# Reading a nanobody interface on an OB domain

The target is an OB domain-containing protein from Verrucomicrobiota, possibly just one domain of it. Its binding site combines strands bearing hydrophobic and basic side chains with neighboring loops.

Target sequence: MPNAARQDKVTAVSANTLTDIRNIRLKKAEALRAAGLNPYPSRSQRTHYVKPILEDFTKFDGQQVTVAGRLMSWRKQGALAFGHVQDQTGRIQLFLRRQLVQPTDAAVGNVGYNELNLLDLGDFIEATGKVVKTERGEISVLVEHLRLLTKAIRRG

Starting nanobody: QVQLVESGGGLVQAGGSLRLSCAASGRTSSIAAVGWFRQAQGKEREFVATIGRRSGRTYYTNSVKGRFTISRDDATNTVYLQMNSLKPEDTAIYYCAAAEFDFIAKDVSVDEFDYWGQGTQVTVSS

Computed backbone of the complex, before any changes:
Amino acid sequence: MPNAARQDKVTAVSANTLTDIRNIRLKKAEALRAAGLNPYPSRSQRTHYVKPILEDFTKFDGQQVTVAGRLMSWRKQGALAFGHVQDQTGRIQLFLRRQLVQPTDAAVGNVGYNELNLLDLGDFIEATGKVVKTERGEISVLVEHLRLLTKAIRRG
Amino acid sequence: QVQLVESGGGLVQAGGSLRLSCAASGRTSSIAAVGWFRQAQGKEREFVATIGRRSGRTYYTNSVKGRFTISRDDATNTVYLQMNSLKPEDTAIYYCAAAEFDFIAKDVSVDEFDYWGQGTQVTVSS
């Protein structure tokens, strides 16, 4: 049984919204394929879980890591984008610079900066880059490579 | 939004000093940091120095460390770049820039800066 719906009215309105979101996400999966990307690759190259990085930042400062998990927040602001990826251990910020993120490349599975609008909350993603701390104090991965592991067609 | 106006550029002999000013106006309370960048003829715009609005921490590119000092006056929303021991290779258009969002101070990029001044020319003659 799914988590019980609290109210029938709310469930009905949410179902219409979820259908619209699902259709948008399906079109994004088609756009990814048109760009030469596989929206459902089968393997992750994760090297680190999130929580150890957060608990001992000085050990990981400047070290290249690959983290993987669900995209929990996502905001693109011109040449800069932010997000969070959550694995079973924790949540870490992704910090993306247009000039640093490798371009879309189907041979290596990269999702480039220009294709970031095809990502949605709940997508399973993999991010590779150096561990950094921002001026505001956020421990983050400064992303060099971004890969889509599984497109979340259902809102997540 | 935010307006940035540089001043203080000019012609100076090698070994000399200049002080650049960057006056900020508009919605300045949202700014996370102010920085200086420079662009020499035929080259890409490069980072020179930043100062964090909340932390007050400063960062410098290696070629200017010990010679340049960034500082600010919060009461006037003005950031300064004191440039000492100037060299001909410091010749460039100097741009003031402000980051509204977060940035990575140890590895500063133009991508993190949202507002830019028009630039002020600094020419260092040998």
């Amino acid at each position: 049984m799914p988590n019980a719906a609290r109210q029938d009215k709310v469930t009905a309105v949410s179902a219409n919204t979820l259908t619209d979101i699902r259709n948008i996400r399906l079109k994004k999966a088609e756009a990814l394929r048109a760009a030469g990307l596989n929206p459902y690759p089968s393997r992750s190259q994760r090297t680190h879980y999130v929580k150890p990085i957060l608990e001992d930042f000085t050990k990981f400062d400047g070290q290249q890591v690959t983290v993987a998990g669900r995209l929990m927040s996502w905001r693109k602001q011109g040449a800069l984008a932010f997000g969070h990826v959550q694995d079973q251990t924790g949540r870490i910020q992704l910090f993306l610079r247009r000039q640093l993120v490798q371009p879309t490349d189907a041979a290596v599975g990269n999702v480039g900066y220009n294709e970031l609008n095809l990502l949605d909350l709940g997508d399973f993603i993999e991010a590779t880059g150096k561990v950094v701390k921002t001026e505001r104090g956020e421990i983050s991965v400064l992303v060099e490579h971004l890969r889509l592991l599984t497109k979340a067609i259902r809102r997540g | 939004q935010v307006q940035l106006v540089e001043s203080g550029g000019g012609l100076v002999q090698a070994g000399g000093s200049l002080r650049l000013s960057c006056a900020a106006s508009g919605r300045t309370s949202s700014i996370a940091a102010v920085g200086w960048f420079r662009q020499a003829q035929g080259k890409e715009r490069e980072f020179v120095a930043t100062i964090g609005r909340r932390s007050g921490r400063t960062y410098y590119t290696n070629s200017v460390k010990g010679r340049f000092t960034i500082s600010r006056d919060d009461a006037t929303n003005t950031v300064y770049l004191q440039m000492n021991s100037l060299k001909p290779e410091d010749t460039a258009i100097y741009y003031c820039a402000a980051a509204e969002f977060d940035f990575i101070a140890k590895d500063v990029s133009v991508d993190e800066f949202d507002y830019w001044g028009q630039g002020t020319q600094v020419t260092v003659s040998s």

Numbering runs sequentially along each chain, without an antibody scheme. The nanobody initially relies on CDR3, which lies across target F82, F95 and R97 and reaches the loop carrying E135 and R136. All structures and binding outcomes here are computed, and none is measured. Each design is compared with the reference, the best so far, and replacements always belong to the binder.

## 1. Position 104

What does I104→S do in CDR3?

Result: It is predicted to be strongly damaging. Isoleucine rests against target F95, V132 and L142, whereas serine yields no reliable pose. A small polar group probably leaves this hydrophobic patch poorly covered.

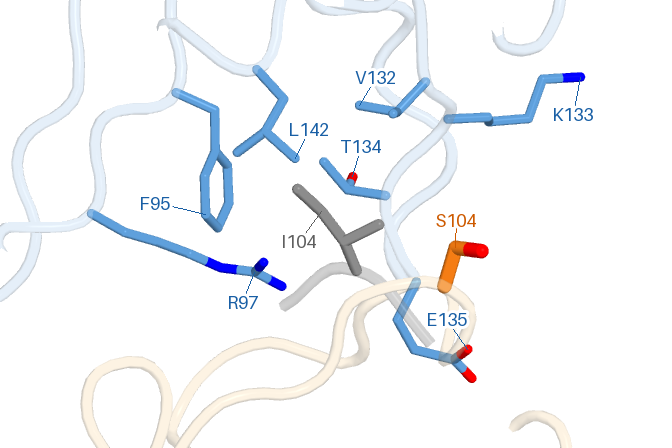
I104→S overlaid on the reference pose near target F95, V132 and L142, with the old side chain gray, the new one orange and target residues blue. These views use one predicted model apiece and draw its polar contacts as dashes; the text goes by what most predictions agree on, which may be fewer bonds.

## 2. Positions 55 and 104

What about S55→D in CDR2 together with I104→W?

Result: Severe damage is predicted, and the binding pose becomes uncertain. Binder S55 hydrogen-bonds to target E135, which aspartate could repel, while tryptophan may overfill isoleucine's space. Either could be responsible.

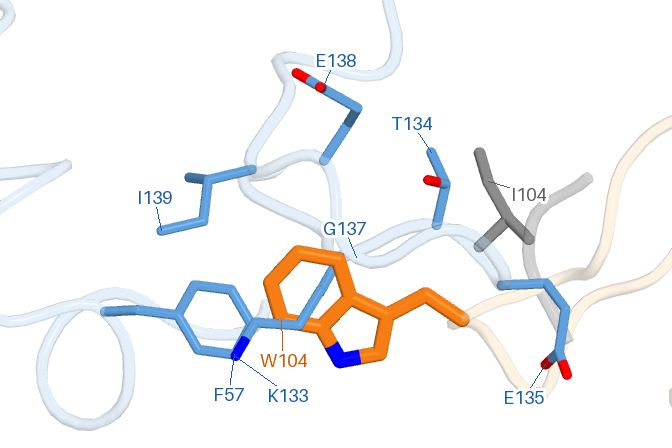
I104→W overlaid on the reference pose, with target F57, K133, T134 and E135.

## 3. Positions 59, 103, 106 and 109

How do Y59→W, F103→P, K106→R and S109→G fare together?

Result: The set is predicted to be damaging. No dependable pose emerges. In the reference, Y59 grazes target E135, F103 shares a backbone hydrogen bond with it, K106 pairs with target D61, and S109 touches target R97. Proline lacks a backbone NH, making it a plausible but unproven cause.

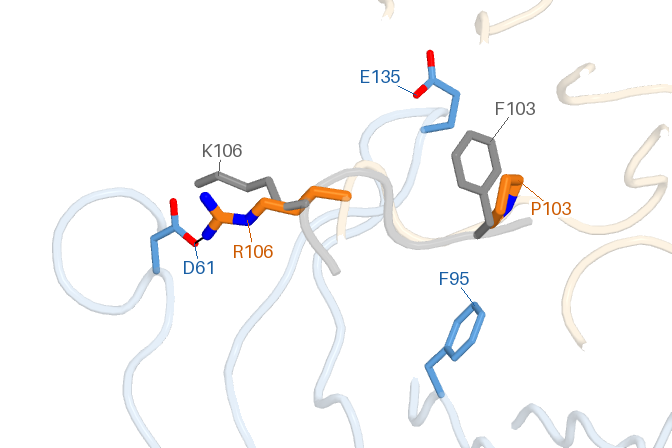
F103→P and K106→R, with target D61, F95 and E135.

## 4. Position 109

What happens with S109→G alone?

Result: It is predicted to be tolerated, with essentially no change, and the reference stays. Glycine gives up serine's contact with target R97, so that contact appears dispensable. The previous design's loss probably involves its other replacements.

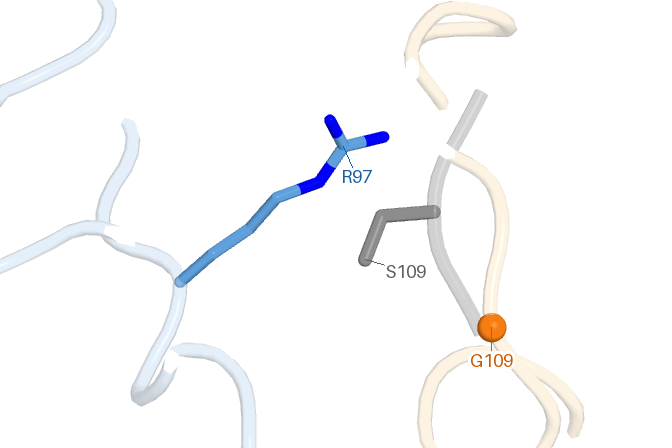
S109→G beside target R97.

## 5. Position 112

How does E112→F affect CDR3?

Result: The prediction is that it is damaging. Glutamate lies against target L80 and F95 and forms a salt bridge with R97. Phenylalanine cannot make that bridge and gives no settled pose, suggesting that charge matters here despite the hydrophobic neighbors.

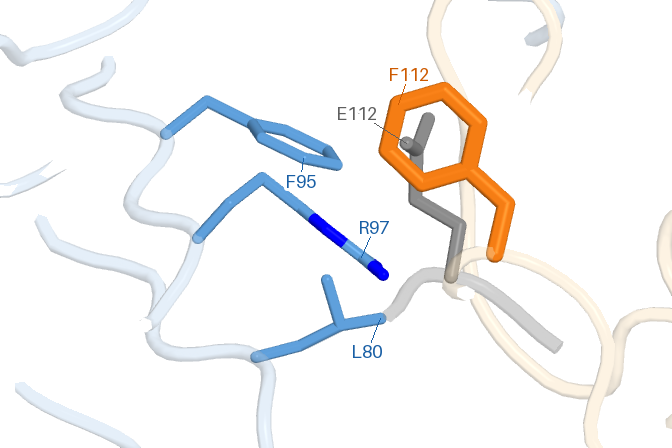
E112→F with target L80, F95 and R97.

## 6. Position 105

What follows from A105→R?

Result: This replacement is predicted to be highly damaging. Alanine only brushes target E135, and arginine leaves the complex without a trustworthy pose. Although their charges are complementary, arginine may be too long for the space.

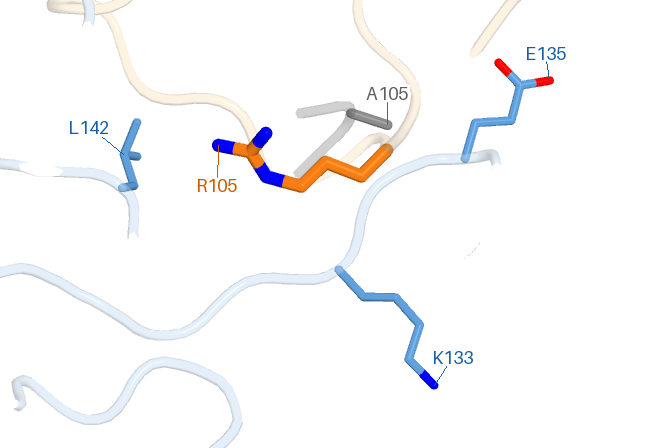
A105→R with target K133, E135 and L142.

## 7. Positions 102, 110, 111 and 112

What comes of combining D102→E, V110→T, D111→E and E112→Y?

Result: Heavy damage is predicted, with no convincing pose. Binder D102 hydrogen-bonds to target T134 and the backbone of E135 and R136. Binder V110 skims target Q99, and D111 bonds to the backbone of target R98 and Q99. Longer acids may misplace these bonds, and tyrosine forfeits the bridge to target R97, but the effects cannot be separated.

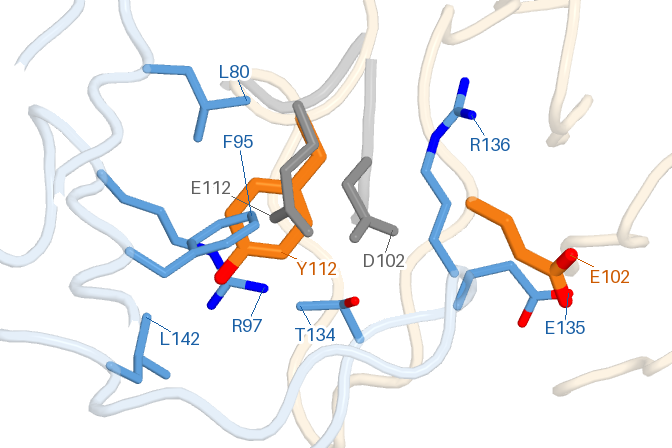
D102→E and E112→Y overlaid on the reference pose, with target F95, R97, T134 and R136.

## 8. Position 106

What does the charge reversal K106→D bring?

Result: It is predicted to be advantageous, and this design becomes the reference. Lysine's salt bridge with target D61 disappears, and aspartate only glances off target R97. Binder R53 and R54 gain backbone hydrogen bonds to target E135, while D102 loses its bond to that residue's backbone. The benefit may come from this rearrangement, since local contacts do not explain it.

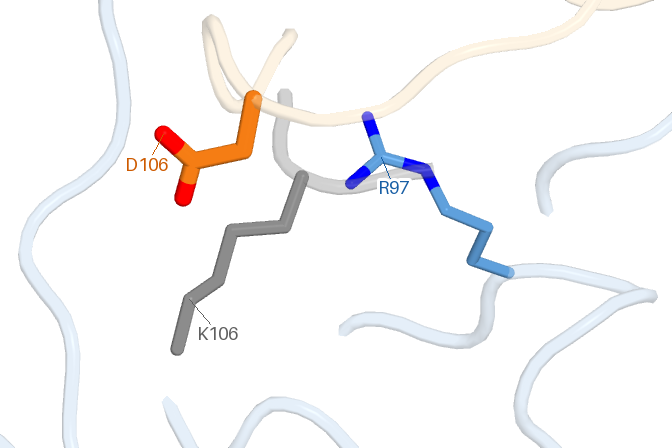
K106→D near target R97, with the old binder overlaid on the new pose.

## 9. Positions 55 and 106

How do S55→K and D106→N compare with the reference?

Result: Together they are predicted to be damaging. Neither new residue keeps a steady target contact, so serine's hydrogen bonds to target E135 vanish. Binder R53 and R54 lose theirs too, though D107 regains a salt bridge with target R97. A weaker CDR2 grip is plausible, but the lost charge at 106 may contribute.

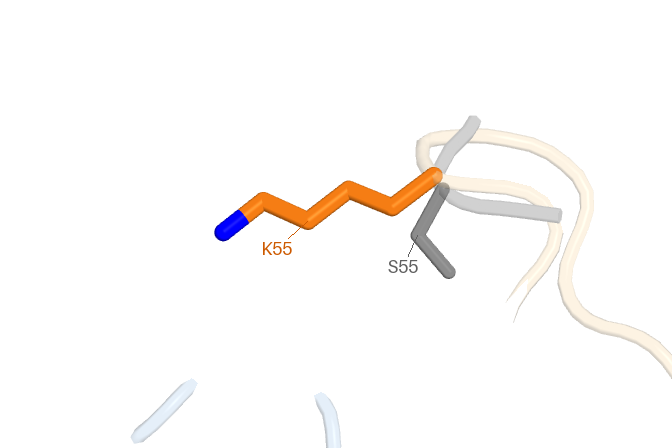
S55→K with the old binder overlaid on the new pose and no target residue near enough to draw.

## 10. Positions 32, 55, 104 and 109

What about A32→P in CDR1, with S55→D, I104→F and S109→R?

Result: The combination is predicted to be very damaging, and its placement is unresolved. Binder A32 and S109 have only marginal contacts to lose. As in design 2, an acid facing target E135 accompanies an aromatic ring at 104, so these two suspects remain entangled.

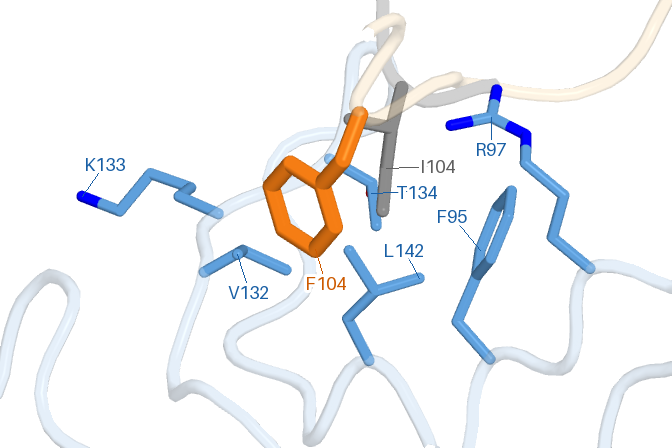
I104→F overlaid on the reference pose, with target F95, V132 and L142.

## 11. Positions 103 and 105

What happens when F103→Y and A105→T each add a hydroxyl?

Result: The pair is predicted to be advantageous and joins D106 in the new reference. Tyrosine keeps the backbone bond with target E135, touches L80 and hydrogen-bonds to R97. Threonine turns alanine's faint contact with target E135 into a hydrogen bond, apparently fitting where arginine does not. Either hydroxyl, or both, could supply the gain.

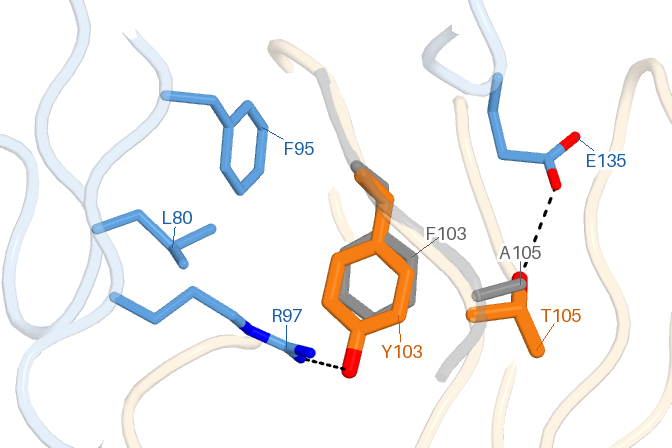
F103→Y and A105→T with target L80, F95, R97 and E135.

## 12. Positions 32 and 101

How does the binder respond to A32→I and F101→E?

Result: A strongly damaging effect is predicted. Isoleucine presses on target E135 and R136, which alanine hardly reaches. Glutamate keeps phenylalanine's contacts with target Q77 and F82 and forms a salt bridge with R75. However, binder residues 30 and 101 lose backbone bonds to target R136, and Y103 loses its bond to target R97. These losses may outweigh the bridge.

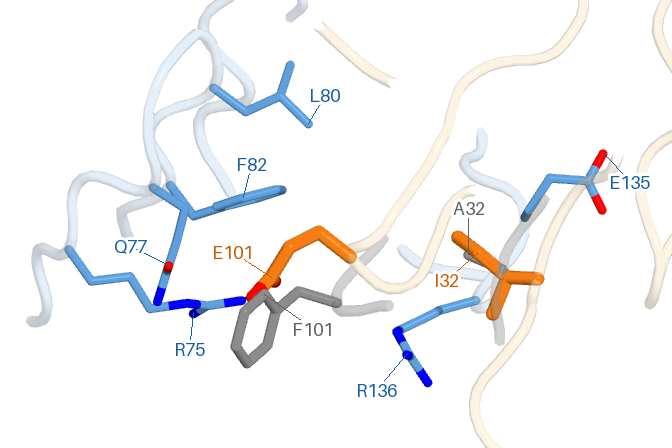
F101→E and A32→I with target R75, Q77, F82, E135 and R136.

## 13. Positions 32, 101, 104 and 112

What if A32→I and F101→E come with I104→V and E112→D?

Result: All four together are predicted to be advantageous and are carried forward. The pose shifts. Valine still covers target F95 and V132, and aspartate preserves the salt bridge with R97. Binder E101 now holds both its bridge to target R75 and the backbone bond to R136, while binder I32, R57 and Y103 engage target E135.

Only the two shortened side chains distinguish this design from design 12. One or both may let CDR3 settle into a position that accommodates the other replacements.

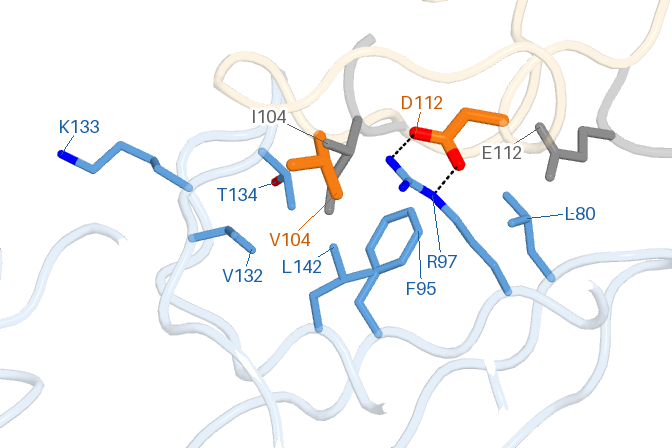
I104→V and E112→D with target F95, R97 and V132.

## 14. Positions 59 and 102

What do Y59→S and D102→N do?

Result: They are predicted to be severely damaging, leaving no credible pose. Binder Y59 scarcely meets target E135, whereas D102 bonds to target T134, E135 and R136. Asparagine removes the charge and swaps an acceptor for a donor, making it the likelier cause, though it is not tested alone.

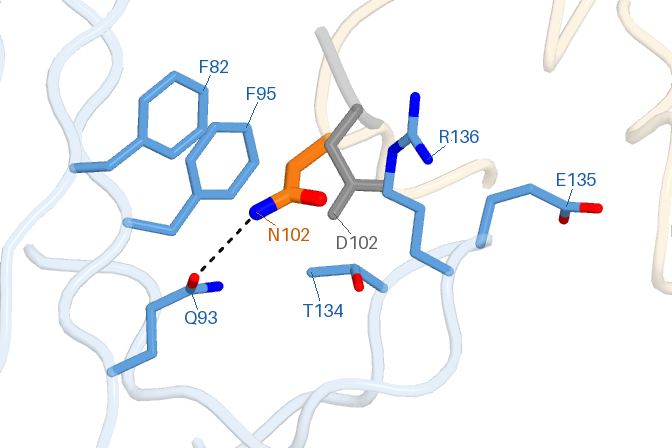
D102→N with target F82, T134, E135 and R136.

## 15. Positions 101 and 107

How does the reversion E101→F fare alongside D107→T?

Result: Major damage is predicted. Phenylalanine touches target R75 and Q77, but the salt bridge to R75 and backbone bond to R136 are gone. Threonine hydrogen-bonds to target R97 but lacks aspartate's bridge to K130. Removing two acids from this basic surface probably explains the loss, in unknown proportions.

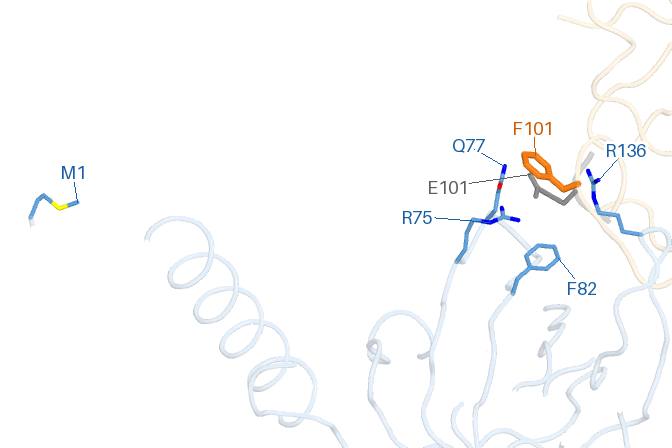
E101→F with target R75, Q77, F82 and R136.

## What the target wants

Design 13 is the overall best, predicted to bind far better than the start, with a confidently modelled interface. It carries A32→I, F101→E, F103→Y, I104→V, A105→T, K106→D and E112→D.

Final sequence: QVQLVESGGGLVQAGGSLRLSCAASGRTSSIIAVGWFRQAQGKEREFVATIGRRSGRTYYTNSVKGRFTISRDDATNTVYLQMNSLKPEDTAIYYCAAAEEDYVTDDVSVDDFDYWGQGTQVTVSS

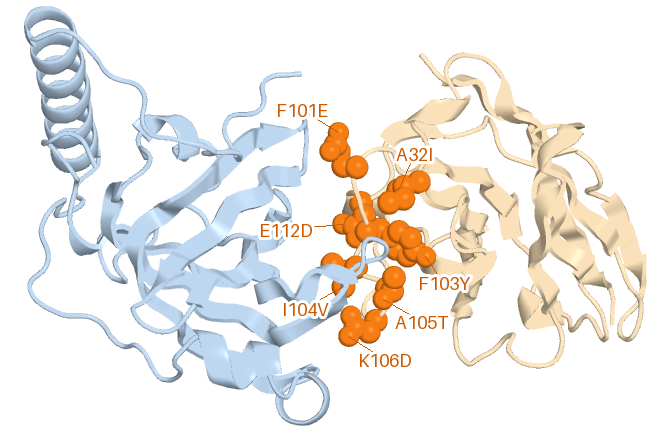
The final complex, with the target pale blue, the binder pale orange and side chains that differ from the start as orange spheres.

The predictions favor a compact, branched hydrophobic residue at binder position 104, over target F95 and V132. Around it they favor acids: binder D102 against the target's T134–R136 segment, D107 near target K130 and an acid at 112 for target R97. Binder E101 suits target R75, but is favored only in the company of V104 and D112. Aspartate is preferred to lysine at 106, despite lying near target D61.

Around target E135, the models favor hydrogen-bonding partners at binder positions 55, 57 and 103, with a small threonine at 105. They argue against serine at 104, arginine at 105 and phenylalanine at 112. Less certainly, since these appear only in combinations, they also discourage aromatics at 104, charges at 55 and any replacement of D102.